Student: The target is a Nudix hydrolase domain-containing protein from Bacillota: MDTFYDEFEHSECKNVDQFKKHHTREAVRAAILHNGQILMVHSTFGDYKFPGGGRDEGEEKEEALRREMEEETGYNDCRIQRYVGTIIERNPDDYAVDALFEMTSHYYLCELLTEKMGSQQLDDYEAEQGYTPKWVTLDEAIEQNERLQTQHDWIKRETFVLKKLKEAFPHY

The starting design is a nanobody: QLQLVESGGGLVQAGGSLRLSCTASGLYYSIGWFRQGPGKEREFVAVIQRISGKTYYVDSVKGRFTISRDNAKNTLYLQMNSLKSEDTAVYYCAAVRDYDDNGLYWGKGTRVTVSS

Computed backbone of the complex, before any changes:
């Protein structure tokens, strides 16, 4: 598949020069395809999110992804196959007046190095954190996210990426 | 460590009203209410973004429940009117601390019982 790139901007952010401060965050996210399904985190809001999260300062991408994968799915043995795209989001910062918040999300195709796939490995801990990892089809994730994408802006980002994967892997 | 403490649950007659509160120990991006009825999965009820004040509700509570917040007190409210027996649940406060975090911070819940 060709690598994807896009930028999603809140309407108030079209002129980035009007902001006095810029706050940035970088995240890494995993696409894991197996047996016609993709591994997603089913949030309690109902949307499907790619496993992953923010990269800490000084943390390598594989380290960050493995940490987030274990926390959110219980799988701690994954390998990055290749980079597949980047999405940039710009919003007014929720923590500082007159600040621009920019999120850069890097997406990677990944492989689980375990044969035990299925039952959730994050029982009581997940109930407290709200994580529910699931194997779902790309179509199911896309349909659900399209119903919910006005709730939070990141749902639109995840839906865009899911559709790019569906183009590349139409049997998932 | 974001901590969330709910209060205001109790027993109320059908058709009645109740107001839940949730006090947060720190800043958050969005905060809301979820509920788990007897024998049911936990379900989304309502959410509000801290700065914008933008709100979303599950359809079954639209027009009856109102979410609001007092940013000075760092407190979230759920005003529940025209209560029905199917609103009986443990109500949980939950928050997303940072934009696009996959994890939620949860309160311990407050029980609401609607009697006929």
């Amino acid at each position: 598949m060709d690598t994807f790139y896009d930028e999603f901007e809140h309407s108030e952010c079209k002129n980035v020069d009007q902001f006095k401060k810029h706050h940035t965050r970088e995240a890494v996210r995993a696409a894991i395809l197996h047996n016609g399904q993709i591994l997603m985190v089913h949030s309690t809001f109902g949307d499907y999110k790619f496993p992953g999260g923010g990269r800490d300062e000084g943390e390598e991408k594989e380290e960050a992804l493995r940490r987030e994968m274990e926390e959110e799915t219980g799988y701690n043995d994954c390998r990055i196959q290749r980079y597949v795209g980047t999405i940039i989001e710009r919003n007014p910062d929720d923590y500082a007046v007159d600040a621009l918040f920019e999120m850069t999300s890097h997406y990677y195709l990944c492989e689980l190095l375990t044969e035990k796939m299925g039952s959730q490995q994050l029982d009581d801990y997940e109930a407290e954190q709200g994580y529910t990892p699931k194997w779902v089809t790309l179509d199911e994730a896309i349909e659900q996210n399209e119903r919910l994408q006005t709730q939070h802006d990141w749902i639109k980002r995840e839906t865009f990426v899911l559709k790019k994967l569906k183009e590349a892997f139409p049997h998932y | 460590q974001l901590q969330l403490v709910e209060s205001g649950g109790g027993l109320v007659q059908a058709g009645g009203s109740l107001r839940l509160s949730c006090t947060a120990s720190g800043l958050y991006y969005s905060i809301g209410w979820f509920r788990q009825g007897p024998g049911k999965e936990r379900e989304f009820v309502a959410v509000i973004q801290r700065i914008s004040g933008k709100t979303y509700y599950v359809d079954s509570v639209k027009g009856r429940f109102t979410i609001s917040r007092d940013n000075a007190k760092n407190t979230l409210y759920l005003q529940m009117n025209s209560l029905k027996s199917e609103d009986t649940a443990v109500y949980y406060c939950a928050a997303v601390r940072d934009y696009d975090d996959n994890g939620l911070y949860w309160g311990k819940g407050t029980r609401v019982t609607v009697s006929s």

How does it sit on the target?

Tutor: Every structure and every effect on binding here is a computational prediction, not a measurement. Numbering is sequential along each chain rather than by an antibody scheme.

The binder's long third loop makes many of the contacts. Its Asp100 forms salt bridges with target Arg29, Lys49 and Arg157, while its Tyr99 lies against target Glu89, Phe101, Asp153 and Trp154. Binder Phe34, Phe44, Val47, Val96 and Leu104 gather around target Phe45. Binder Leu27, Tyr29, Arg50, Ile51, Arg97 and Asp98 meet the target loop carrying Asp94 and Tyr95.

Student: With that as the baseline, what does binder Tyr28 to Phe do?

Tutor: It gives a predicted loss. The tyrosine only grazes target Tyr95, yet without its hydroxyl the binder cannot be placed reliably. So faint a contact does not explain the result.

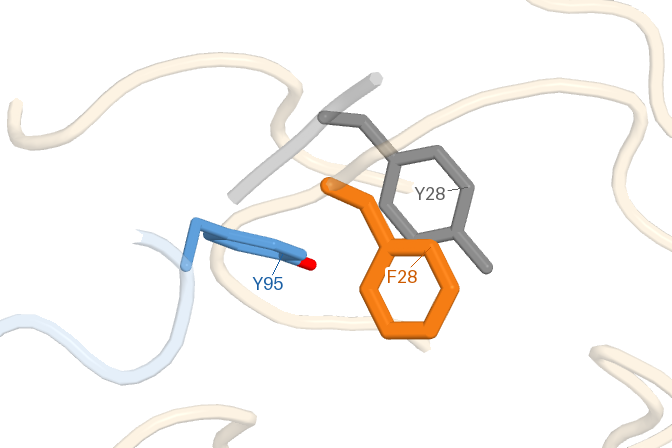
Binder Tyr28 to Phe beside target Tyr95, with the old side chain gray, the new one orange and the target's residues blue. In every panel, a dashed line is a polar contact in that particular model; only those that persist from model to model count as bonds in the text.

Student: And binder Val96 to Ile?

Tutor: That is favored by the calculation and becomes the baseline. Valine rests on target Phe45, and isoleucine keeps that contact while also reaching target Trp154. The extra carbon probably fills space between the two aromatic side chains.

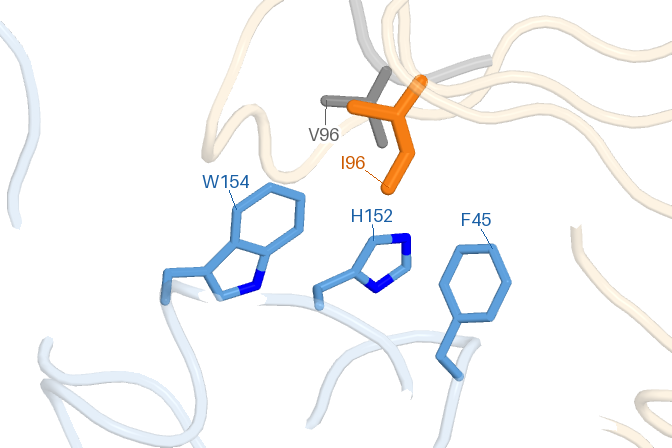
Binder Val96 to Ile, with target Phe45, His152 and Trp154.

Student: What about binder Asp100 to Leu?

Tutor: A large predicted loss. Aspartate pairs with target Arg29, Lys49 and Arg157, and the leucine variant has no dependable placement. Leucine is similar in shape but uncharged, so it presumably leaves that positive cluster uncompensated.

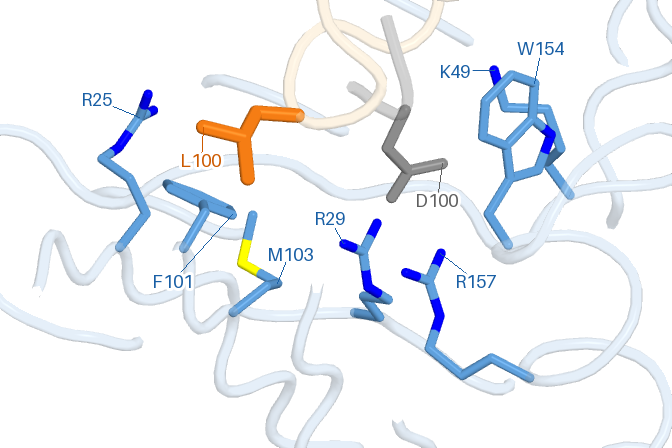
Binder Asp100 to Leu among target residues including Arg29, Lys49, Trp154 and Arg157.

Student: How does binder Asp98 to Pro fare?

Tutor: It is strongly disfavored by the calculation. Aspartate hydrogen-bonds to target Tyr95, whereas with proline the docking is uncertain. Proline removes the polar side chain and restricts the backbone, and either effect could unsettle the loop.

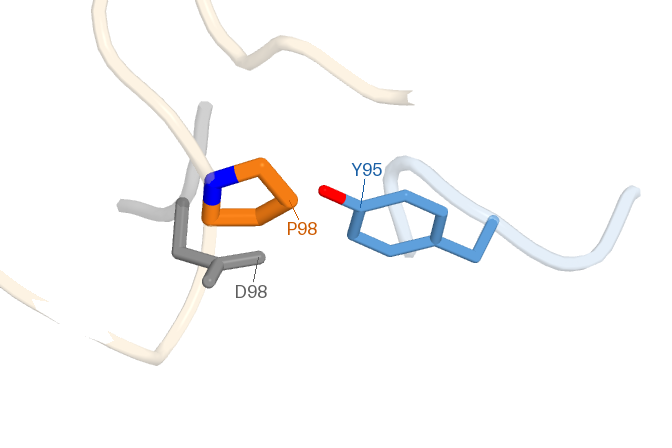
Binder Asp98 to Pro near target Tyr95, with the variant laid onto the earlier design's pose.

Student: What happens with binder Leu27 to Ser?

Tutor: It is computed to be very unfavorable. Leucine lies against target Tyr95, and the serine variant finds no convincing position. A small polar side chain is probably a poor cover for that aromatic ring.

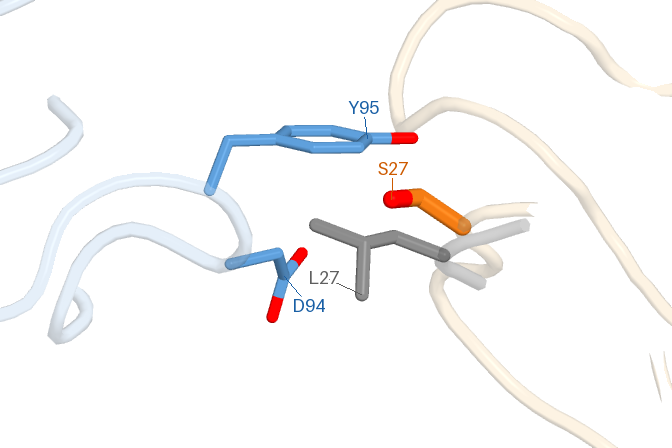
Binder Leu27 to Ser near target Asp94 and Tyr95, with the variant laid onto the earlier design's pose.

Student: Suppose binder Ser30 to Gly comes with Asp98 to Glu.

Tutor: The pair brings a large predicted loss. In the baseline, the serine hydrogen-bonds to target His152 and the aspartate to target Tyr95, but the variant's arrangement is unresolved. Glycine drops a hydroxyl and glutamate moves the acid outward, so either or both could be responsible.

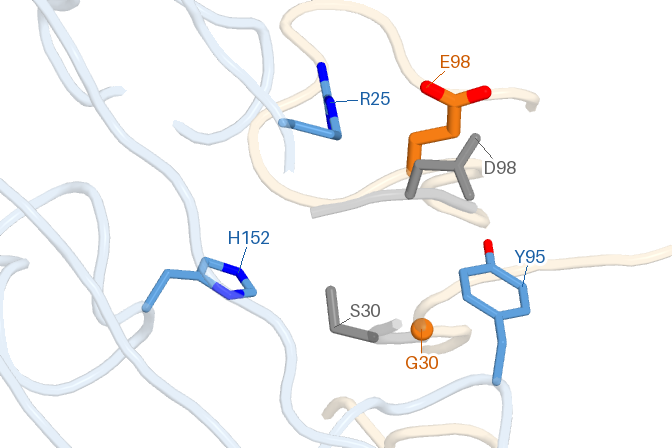
Binder Asp98 to Glu and Ser30 to Gly, with target Arg25, Tyr95 and His152.

Student: And binder Tyr29 to Phe with Tyr56 to Phe?

Tutor: The calculation strongly disfavors them. In this baseline, binder Tyr29 touches target Asp94, His152 and Trp154, and binder Tyr56 touches target Leu148 and Gln151. Without both hydroxyls, no trustworthy complex emerges. At least one hydroxyl may suit these partly polar surroundings, though the variant cannot say which.

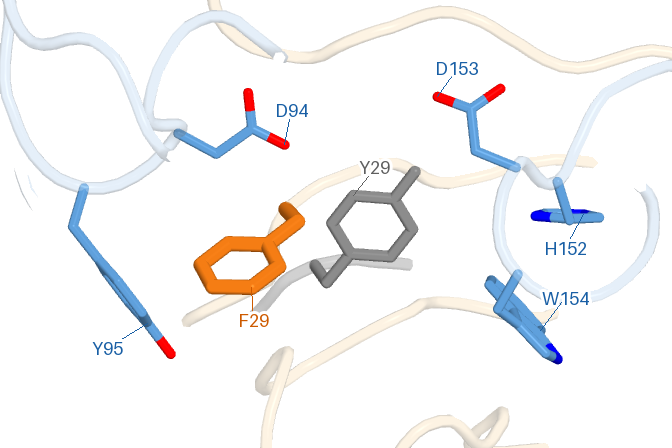
Binder Tyr29 to Phe, with target Asp94, Tyr95, His152, Asp153 and Trp154.

Student: What does binder Val47 to Ile do?

Tutor: It gives a large predicted gain, so the baseline now carries Ile47 and Ile96. Valine and isoleucine both contact target Phe45. The larger side chain may fit the ring more snugly, but no new partner accounts for the size of the gain.

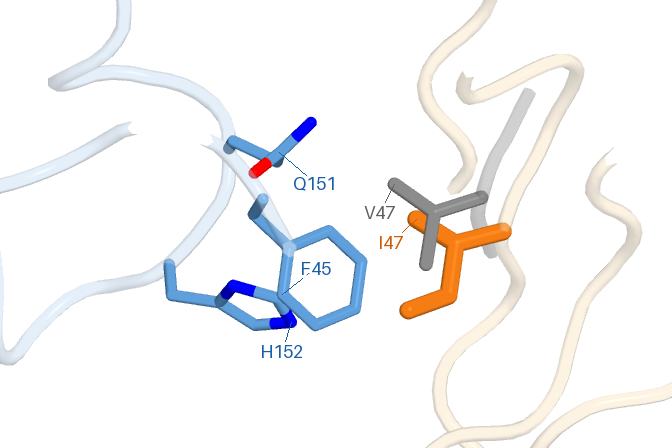
Binder Val47 to Ile, with target Phe45, Gln151 and His152.

Student: How about binder Gly103 to Glu?

Tutor: It is computed to be about neutral, and the baseline keeps glycine. Glycine just brushes target Gln129 and Tyr131, and glutamate only brushes the latter. There seems to be room for a side chain, but little for this one to grip.

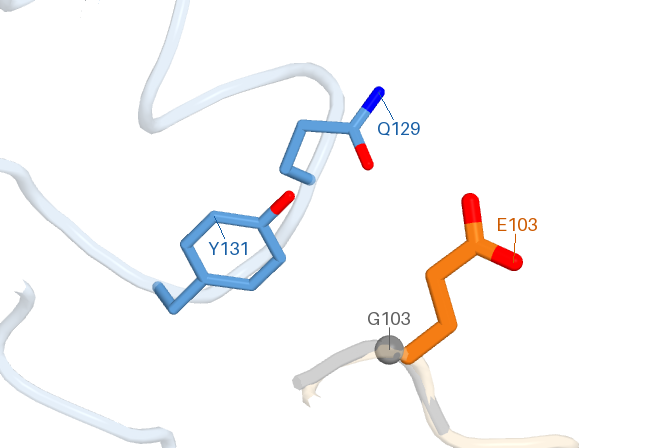
Binder Gly103 to Glu, with target Gln129 and Tyr131.

Student: And binder Tyr99 to Trp?

Tutor: The predicted loss is large. Tyrosine hydrogen-bonds to target Glu89 and, through its backbone, to target Arg25, while nestling against target Phe101, Asp153 and Trp154. With tryptophan, the binder's position is in doubt. The bulkier ring lacks the hydroxyl and may not fit this pocket.

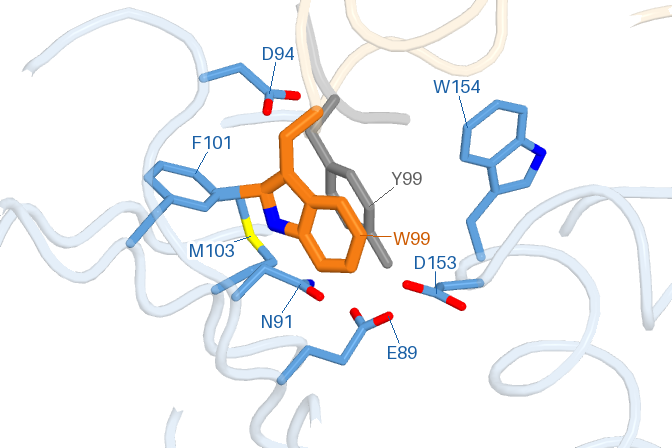
Binder Tyr99 to Trp among target residues including Glu89, Phe101, Asp153 and Trp154.

Student: What about binder Ile47 to Arg?

Tutor: That replacement is computed to be highly unfavorable. Isoleucine sits against target Phe45, and the arginine variant does not dock convincingly. A long, positively charged side chain is probably hard to accommodate beside that ring.

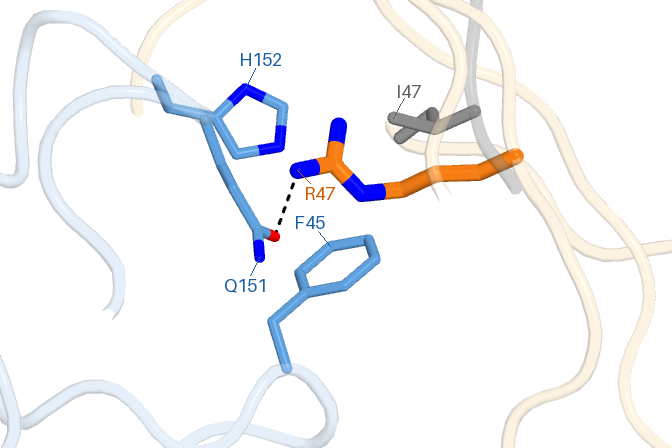
Binder Ile47 to Arg, with target Phe45, Gln151 and His152.

Student: What if binder Leu27 to Ser is combined with Gly103 to Ala?

Tutor: A large predicted loss follows. The leucine contacts target Tyr95 and the glycine skims target Gln129 and Tyr131, while the variant has no reliable placement. The serine replacement was strongly disfavored alone, so it could explain this without any harm from alanine.

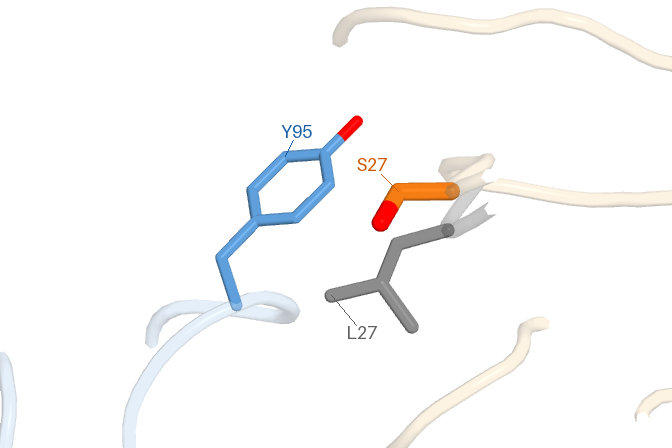
Binder Leu27 to Ser beside target Tyr95.

Student: How does binder Arg97 to Lys fare?

Tutor: It is disfavored by the calculation. Both residues hydrogen-bond to target Tyr95 through their backbone, but elsewhere binder Asn102 loses its packing against target Tyr131. Arginine may help shape the loop in a way that positive charge alone does not.

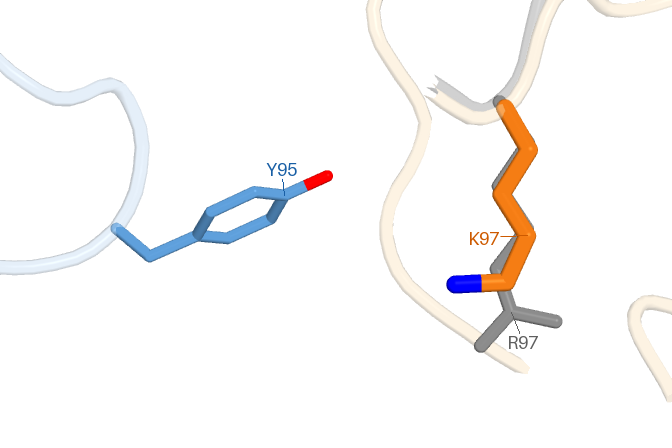
Binder Arg97 to Lys beside target Tyr95.

Student: And binder Arg50 to Gln with Leu104 to Thr?

Tutor: Together they are computed to be very unfavorable. The arginine hydrogen-bonds to the backbone of target Asp94. The leucine covers target Thr44 and Phe45, and its backbone bonds to target Gln129. The variant's contacts are too uncertain to read. Shorter reach at one site or less hydrophobic surface at the other could matter.

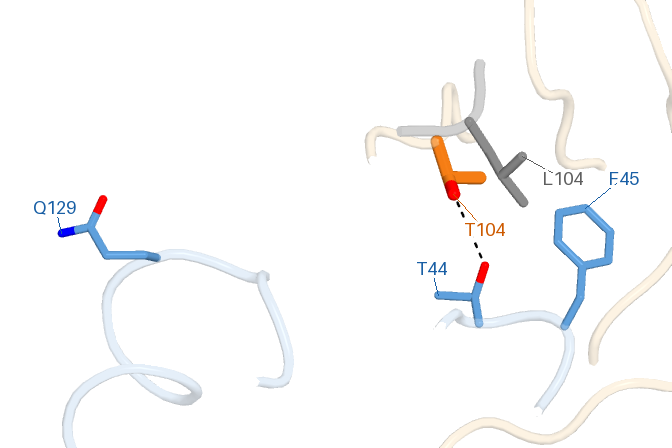
Binder Leu104 to Thr, with target Thr44, Phe45 and Gln129.

Student: What does binder Leu27 to Ser do alone on the present baseline?

Tutor: It is again a large predicted loss. Once leucine no longer meets target Tyr95, the model cannot settle on a complex. Binder Ile47 apparently does not make up for it.

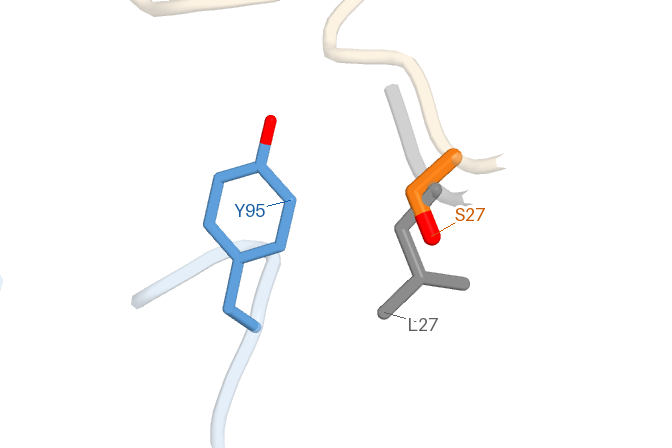
Binder Leu27 to Ser, shown with target Tyr95.

Student: How about binder Tyr29 to Arg with Leu104 to Ile?

Tutor: The calculation heavily disfavors this variant. The tyrosine rests on target Asp94 and Trp154 and the leucine on target Thr44 and Phe45, and no clear binding mode survives their replacement. One change swaps a ring for a charge and the other moves a branch point, but their effects cannot be separated.

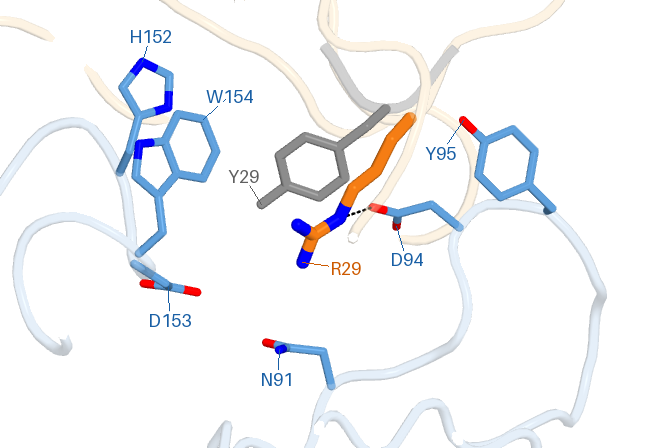
Binder Tyr29 to Arg among target residues including Asp94, Tyr95 and Trp154.

Student: And binder Ile47 to Glu with Lys54 to Glu?

Tutor: That is a predicted gain, and both enter the baseline. Binder Glu47 keeps the contact with target Phe45, adds packing against target His152, and hydrogen-bonds to target Gln151 and His152. Binder Lys54 only grazes target Thr150 and Asp153, and its replacement has no consistent contact. Glutamate at 47 plausibly offers its carbon stem to the ring and its tip to polar neighbors, but neither replacement is isolated, so the credit belongs to the pair.

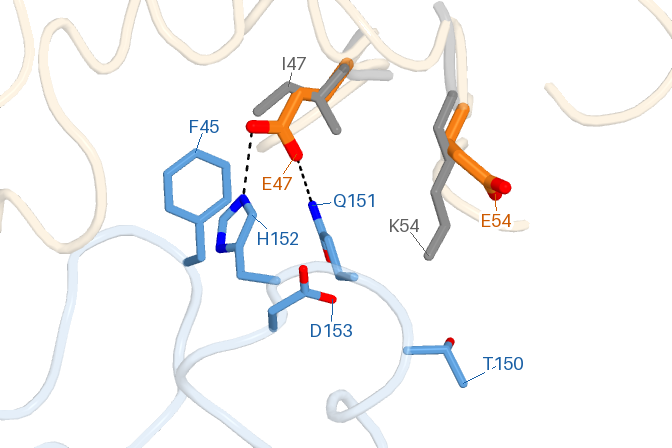
Binder Ile47 to Glu and Lys54 to Glu, with target Phe45, Thr150, Gln151, His152 and Asp153.

Student: What about binder Asp98 to Lys with Tyr99 to Leu?

Tutor: The pair is computed to be unfavorable, so the baseline stands. The binder shifts. Its Lys98 trades the hydrogen bond to target Tyr95 for contacts that include a hydrogen bond to target Asn91 and a salt bridge with target Asp153. Its Leu99 lies against target Asp94, Tyr95 and Phe101, without tyrosine's bonds to target Glu89 and Arg25.

Elsewhere, binder Arg50 switches from the backbone of target Asp94 to that of Asp93, and binder Ile51 gains target Glu12 and Pro92. However, binder Tyr29 leaves target Asp94 and binder Glu47 leaves target Phe45. The new contacts apparently do not repay those given up.

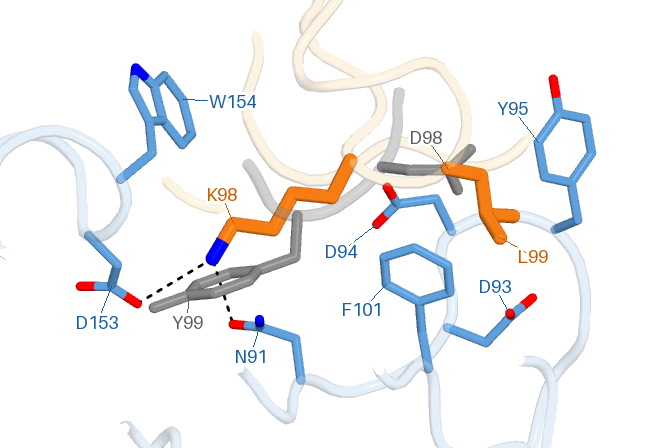
Binder Tyr99 to Leu and Asp98 to Lys near target Asn91, Asp94, Tyr95, Phe101 and Asp153, with the old binder laid onto the new pose.

Student: Which design ranks highest overall?

Tutor: The one carrying Val47 to Glu, Lys54 to Glu and Val96 to Ile relative to the start. It shows a large predicted gain and a confidently modelled interface. Its sequence is: QLQLVESGGGLVQAGGSLRLSCTASGLYYSIGWFRQGPGKEREFVAEIQRISGETYYVDSVKGRFTISRDNAKNTLYLQMNSLKSEDTAVYYCAAIRDYDDNGLYWGKGTRVTVSS

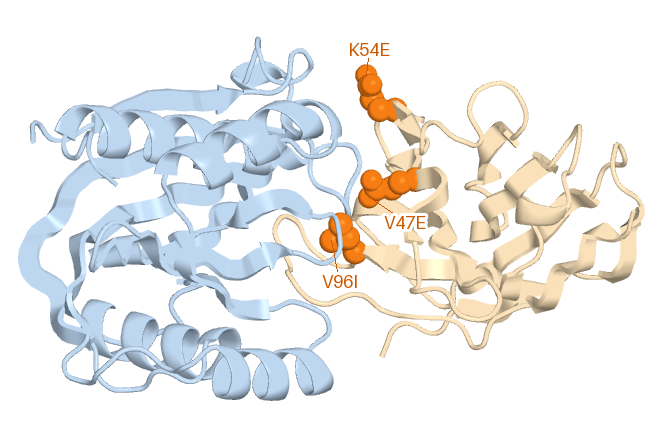
The whole final complex, with the target pale blue, the binder pale orange and the side chains that differ from the start as orange spheres.

Student: So what does this target want from a binder?

Tutor: The predictions favor an aspartate at binder position 100, facing target Arg29, Lys49 and Arg157, next to a tyrosine at 99 that bonds to target Glu89. Around target Tyr95, they favor hydrophobic Leu27, hydrogen-bonding Asp98 and Arg97 on the binder, and also its Tyr28 for less clear reasons.

Target Phe45 is best surrounded, in these models, by a mostly hydrophobic wall of binder Phe34, Phe44, Leu104 and Ile96, the last also reaching target Trp154. At binder position 47, isoleucine is preferred to valine, and glutamate, which reaches target Gln151 and His152, ranks higher still when paired with binder Glu54.

On the binder, the calculations argue against serine at 27, arginine at 47, proline at 98, tryptophan at 99 and leucine at 100, and even against the conservative phenylalanine at 28 and lysine at 97. They also lean toward keeping binder Tyr29, Ser30, Arg50, Tyr56 and Leu104, although that evidence comes only from paired replacements.